Engineer: The target is large ribosomal subunit protein bL21.

Target sequence: MVYAIVRAGGRQEKVSVGDFVTLNRVPGGAGSTIELPALLLVDGDKVTSAAADLAKVTVTAEILQDLRGPKIVIQKFKNKTGYKKRQGHRQELTKVKITGIK

Starting nanobody: QVQLVESGGSLVQPGGSLRLSCAASGRTFNIPWEGWFRQAPGKEREFVAAINLKRGTTNYADSAKGRFTLSRDNTKNTVYLQMNSLKPDDTAVYYCAASWIGYPNFREELADYWGQGTQVTVSS

Structure prediction before any mutation:
Amino acid sequence: MVYAIVRAGGRQEKVSVGDFVTLNRVPGGAGSTIELPALLLVDGDKVTSAAADLAKVTVTAEILQDLRGPKIVIQKFKNKTGYKKRQGHRQELTKVKITGIK
Amino acid sequence: QVQLVESGGSLVQPGGSLRLSCAASGRTFNIPWEGWFRQAPGKEREFVAAINLKRGTTNYADSAKGRFTLSRDNTKNTVYLQMNSLKPDDTAVYYCAASWIGYPNFREELADYWGQGTQVTVSS
């Protein structure tokens, strides 16, 4: 089975063809194709990790839809009372499907 | 961490030529896009040209077509912008930019890294 480790913004994701991955918002409409940089390629017992070899590896993904993450409540203490201060926040995200690893 | 360093900006006369360089260093591994933008005094920064480093394809703004040419030297991790037939309207600070994601097209809001800029002045 073939999989790759890709850079997805500030983190790494393990992906195979057919996987769905959620990224920080990526501009482009549904149906658009993007490429993600491969940091490692694993094909059974074969591991590709050298930079020159990975430059030839292409991980393709199709943008499916924009999403908003779950609402996150951020709590903070107030001075003198110890009370928690709440803030609502949602991340802007994009769902993609991995369409190729070659 | 990727670092981009522009060079080659200068004062030239109308009709002259310059070659700008954008040298990339650091974790430059598999960067799919590098491009050039420019900002004239009092104007918004605008796209000039971009190259997809894996495919070798180039895109040019209408103002650059026919006059500017992108090329690359993979051995030096350097992209060059050859600017010919320069006009006073080309006066600007030119910025190199790069993106980690292989978008179909490269735009300003997609850049993850920016250089410091190099001044190009076209004047008599």

Analyst: All structures and binding effects here are predicted from modelled interfaces, and none is measured.

Engineer: Numbering sequentially along each chain, the first step is Y to W at position 103, in the binder's CDR3. Where is it predicted to land relative to the reference, our starting design?

Analyst: Below it. Neither design has a reliable pose, so contacts cannot explain why the bulkier ring does worse.

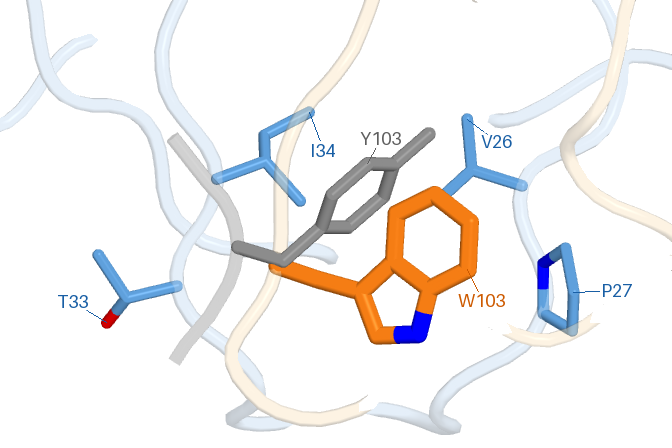
Y to W at position 103 near target V26, P27, T33 and I34, with the old side chain gray, the new one orange and target residues blue. Dashes in these pictures mark polar contacts in a single prediction; the description keeps to bonds found in a majority of the models.

Engineer: Next is N to L at position 30, in CDR1, where the asparagine's contacts are unknown. I claim the variant and the reference bind about equally. True or false?

Analyst: True, as predicted, so the reference stays. The leucine rests against target P37 and L39, a reasonable hydrophobic match that brings no clear gain alone.

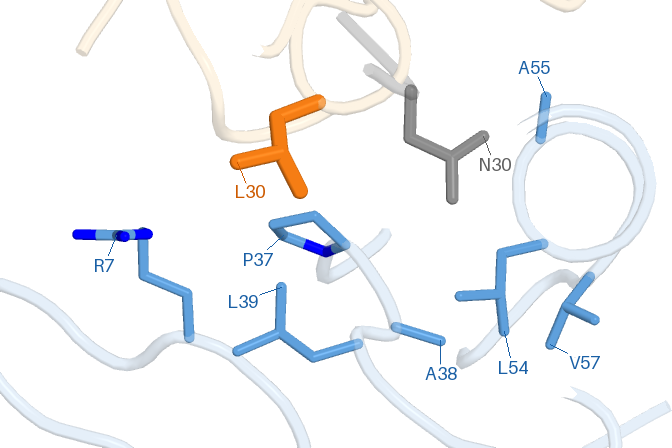
N to L at position 30, with target R7, P37, L39 and A55 among the residues drawn.

Engineer: What do F to H at position 29 in CDR1, G to D at 102 and Y to V at 103 in CDR3 do together? None of the old residues has known contacts.

Analyst: They weaken predicted binding. The pose remains uncertain, and no single edit can be blamed.

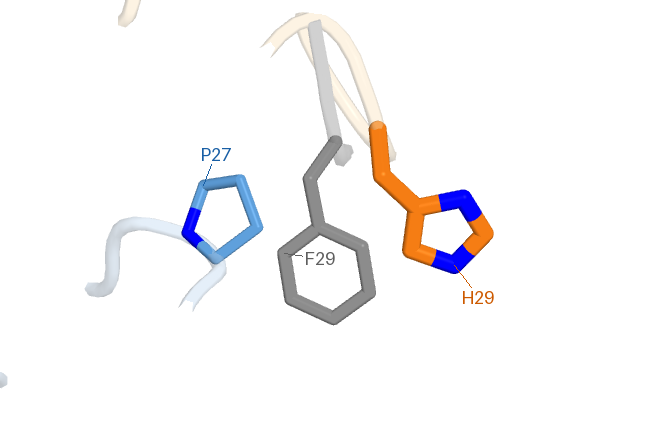
F to H at position 29 near target P27, with the old binder laid onto the new pose.

Engineer: Can you tell me whether Y to F at position 103, alone, damages the interface? The tyrosine's partners are still unknown.

Analyst: Yes, predicted binding suffers. Phenylalanine and tryptophan both lack tyrosine's hydroxyl, so that group may matter, but there is no dependable pose to show how.

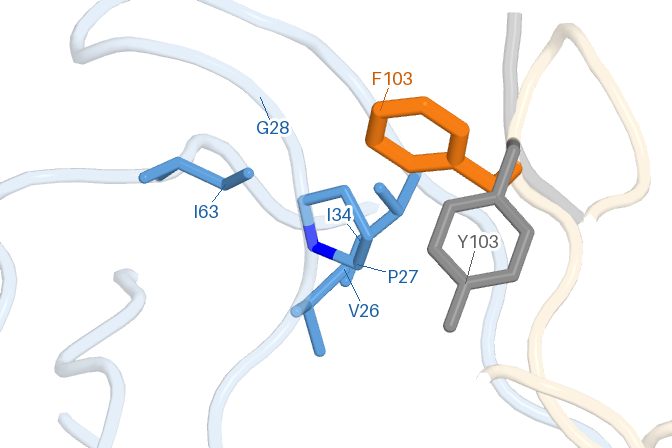
Y to F at position 103, with target V26, P27, G28, I34 and I63.

Engineer: Where does R to K at position 55, in CDR2, land? The arginine has no established contacts.

Analyst: On par with the reference in the predictions, so it isn't kept. The lysine forms a salt bridge with target E35, but both side chains are positive, which may be why little changes.

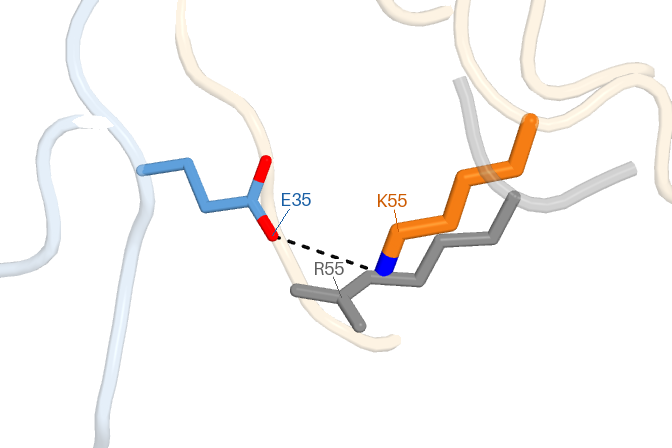
R to K at position 55, with target E35.

Engineer: Now N to L at position 30 and R to K at 55 join W to Y at 100, in CDR3, still with no known contacts for the old residues. True or false: this variant binds about as well as the reference?

Analyst: False. It is predicted to bind far better and becomes the reference. Binder L30 touches target A55, and K55 pairs with target E35. Binder Y100 lies against target R7, A8, G9 and P37 and hydrogen-bonds to G9's backbone. The smaller ring may fit better there, but that edit is never tried alone, so the gain belongs to the combination.

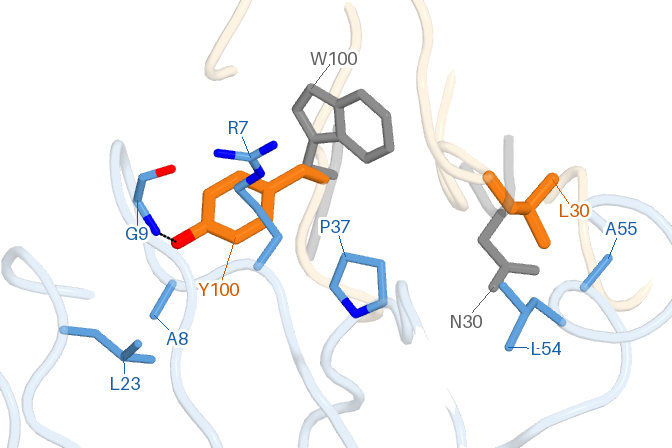
W to Y at position 100 and N to L at 30, with target R7, A8, G9, P37 and A55 among those drawn.

Engineer: Binder G102 now makes a backbone-to-backbone hydrogen bond with target E35. What does G to D at position 102 do?

Analyst: It greatly weakens predicted binding, and the pose becomes unreliable. An acid beside E35 could be repelled, though any side chain might strain such a close backbone contact.

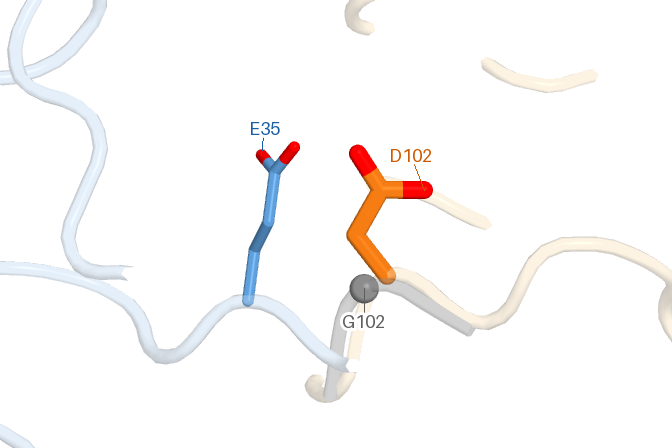
G to D at position 102, with target E35.

Engineer: Binder P32, in CDR1, has no consistent contact with the target. Does P to N at position 32 damage the interface?

Analyst: No, predicted binding improves greatly, and this becomes the reference. The asparagine only grazes target E35, L36 and P37, but the pose shifts. Binder F29 leaves target R7 and P37 for A51, L54 and A55, while binder L30 lets go of A55. Removing proline's rigid ring may free the loop to seat F29 on that hydrophobic helical patch.

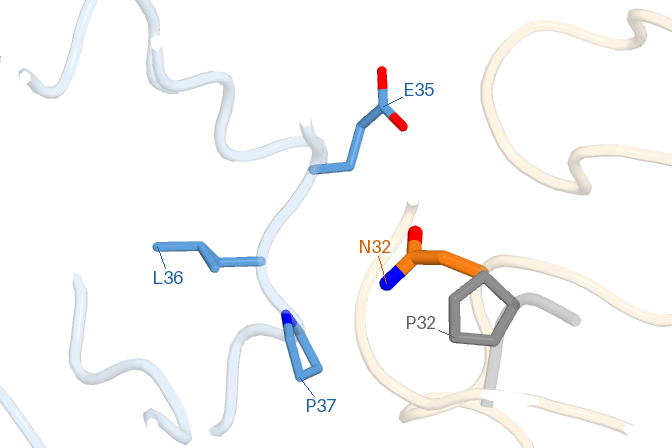
P to N at position 32, with target E35, L36 and P37.

Engineer: Where does G to F at position 102 land? The glycine still bonds to target E35's backbone.

Analyst: Far below the reference, by prediction. The phenylalanine keeps that bond and leans on E35, but packing is lost between binder L30 and target P37, binder K55 and target E35, and binder P104 and target S32. The ring probably wedges the surfaces apart.

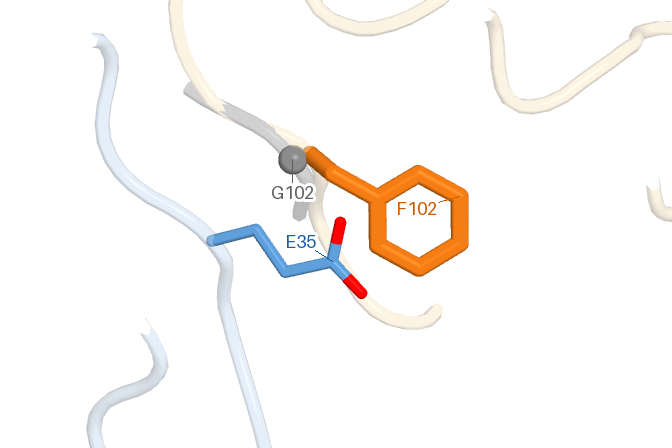
G to F at position 102, with target E35.

Engineer: Then G to N at position 102 puts a smaller, neutral side chain at that same backbone contact. I claim it binds about as well as the reference.

Analyst: False, it is predicted to bind far worse, with no settled pose. Acidic, aromatic and neutral polar replacements all lose, which suggests the site needs glycine's small size or backbone flexibility.

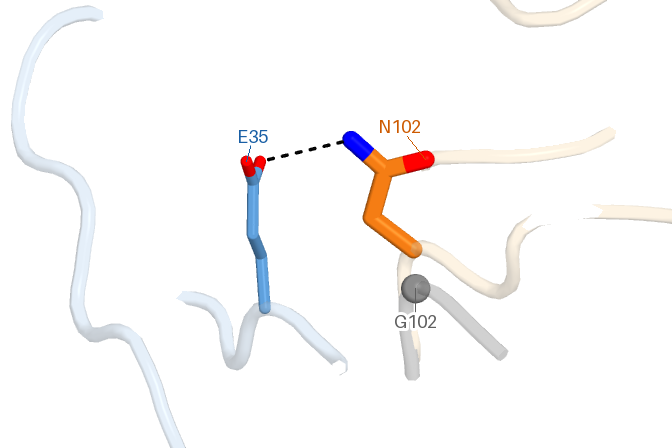
G to N at position 102, with target E35.

Engineer: Take F to L at position 29, Y to T at 100 and G to I at 102. Binder F29 sits on target A51, L54 and A55, Y100 packs against and hydrogen-bonds to target R7, and G102 holds E35's backbone. What happens to binding?

Analyst: It is predicted to weaken greatly, and the pose is uncertain. Losing the glycine could be enough, so this says little about the other two edits.

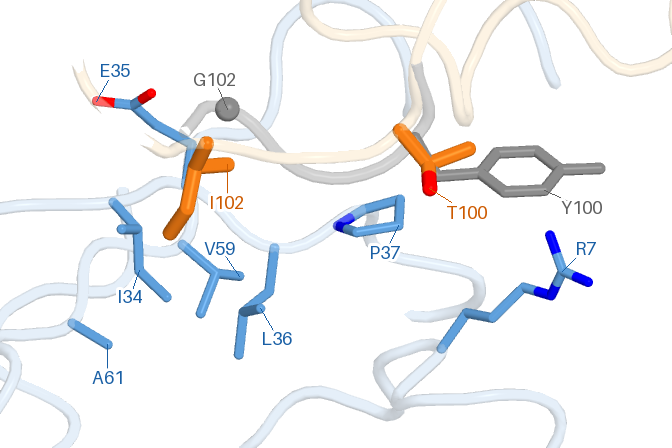
G to I at position 102 and Y to T at 100, with the variant laid onto the earlier design's pose near target R7, I34, E35, L36 and P37.

Engineer: Binder I101, in CDR3, nestles against target I34. Does I to R at position 101 hurt the interface?

Analyst: Yes, predicted binding suffers badly, and no clear pose emerges. A long, charged side chain probably suits this hydrophobic spot poorly.

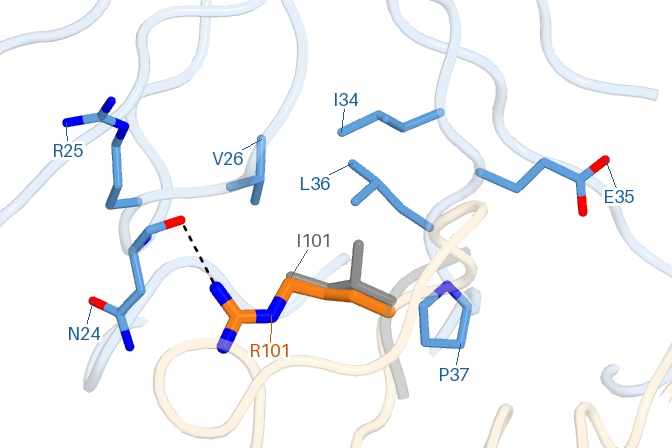
I to R at position 101, with target V26, I34, E35 and L36 among those drawn.

Engineer: Binder K54, in CDR2, hydrogen-bonds to the backbone of target V57. Where does K to T at position 54 land?

Analyst: Far below the reference in the predictions, without a trustworthy pose. Threonine is probably too short to reach that backbone, and it also gives up the positive charge.

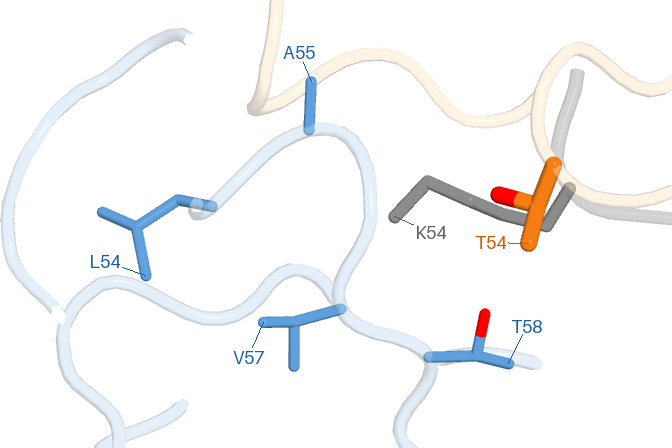
K to T at position 54, with the variant laid onto the earlier design's pose near target L54, A55, V57 and T58.

Engineer: Y to E at position 100 replaces the ring that touches and hydrogen-bonds to target R7. True or false: binding stays about the same?

Analyst: False. The variant is predicted to bind better and becomes the reference. The glutamate forms a salt bridge with R7. Binder K54 also gains packing on target E35, while binder L30 loses target L39. Pairing with the arginine's charge seems worth more than the ring's packing.

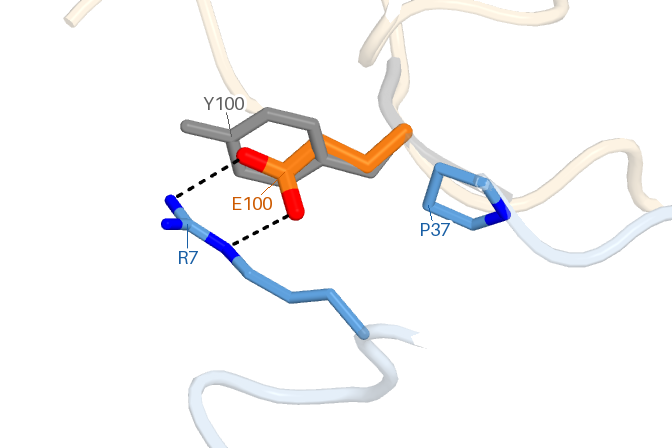
Y to E at position 100, with target R7 and P37.

Engineer: Consider L to S at position 30, N to L at 32 and K to R at 55. Binder L30 rests on target R7, and N32 on target E35. Binder K55 packs and forms a salt bridge with E35, and hydrogen-bonds to target T33, including its backbone. What do these edits do?

Analyst: They greatly weaken predicted binding and leave the pose in doubt. Contacts on both R7 and E35 may be disturbed, but the edits cannot be separated.

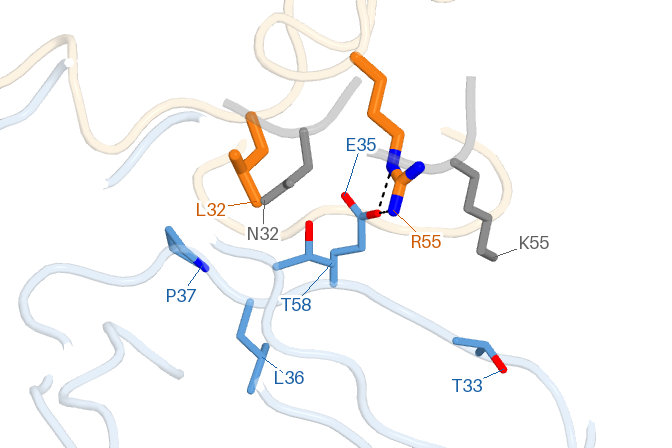
N to L at position 32 and K to R at 55, with target T33, E35, L36, P37 and T58.

Engineer: Do N to P at position 32, G to A at 102 and R to Y at 107, in CDR3, damage the interface? Binder N32 touches target E35, G102 bonds to its backbone, and R107 lies against target P27.

Analyst: Yes, predicted binding suffers heavily, with no reliable pose, and the reference stays. Restoring the proline or losing the glycine could each account for it, so the effect at 107 is unknown.

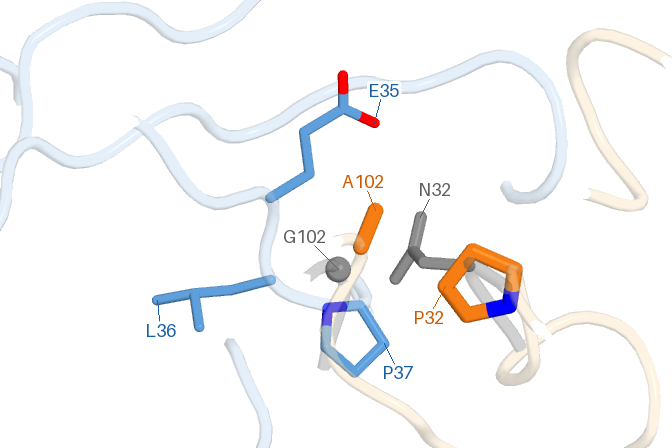
G to A at position 102 and N to P at 32, with target E35, L36 and P37.

Engineer: Which design is best overall?

Analyst: The one carrying N to L at position 30, P to N at 32, R to K at 55 and W to E at 100. It is predicted to bind far better than the start, with a confidently modelled interface.

Its sequence: QVQLVESGGSLVQPGGSLRLSCAASGRTFLINWEGWFRQAPGKEREFVAAINLKKGTTNYADSAKGRFTLSRDNTKNTVYLQMNSLKPDDTAVYYCAASEIGYPNFREELADYWGQGTQVTVSS

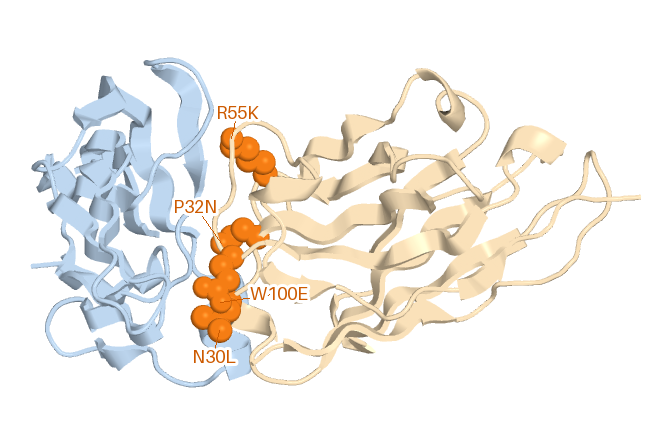
The whole final complex, with the target pale blue, the binder pale orange and side chains that differ from the start as orange spheres.

Engineer: What does this target want from a binder?

Analyst: The predictions favor a binder organized around target E35. Glycine at binder position 102 meets its backbone, while N32, N52, K54 and K55 surround it. Those lysines also reach target V57 and T33, respectively. Target R7 favors an acidic partner at binder position 100, although binder R27 leaves a like charge nearby, an untested possible liability.

Hydrophobic packing completes the modelled interface: binder F29 on target A51, L54 and A55, I101 on target L36, Y103 on target V26 and P27, and P104 on target S32 and I34. Several of these roles rest on the model alone, without an isolating edit.

The predictions argue against replacing glycine at binder position 102, and against proline at 32, arginine at 101 and threonine at 54. Tyrosine also beats the other aromatics tried at 103, though only in the uncertain starting design.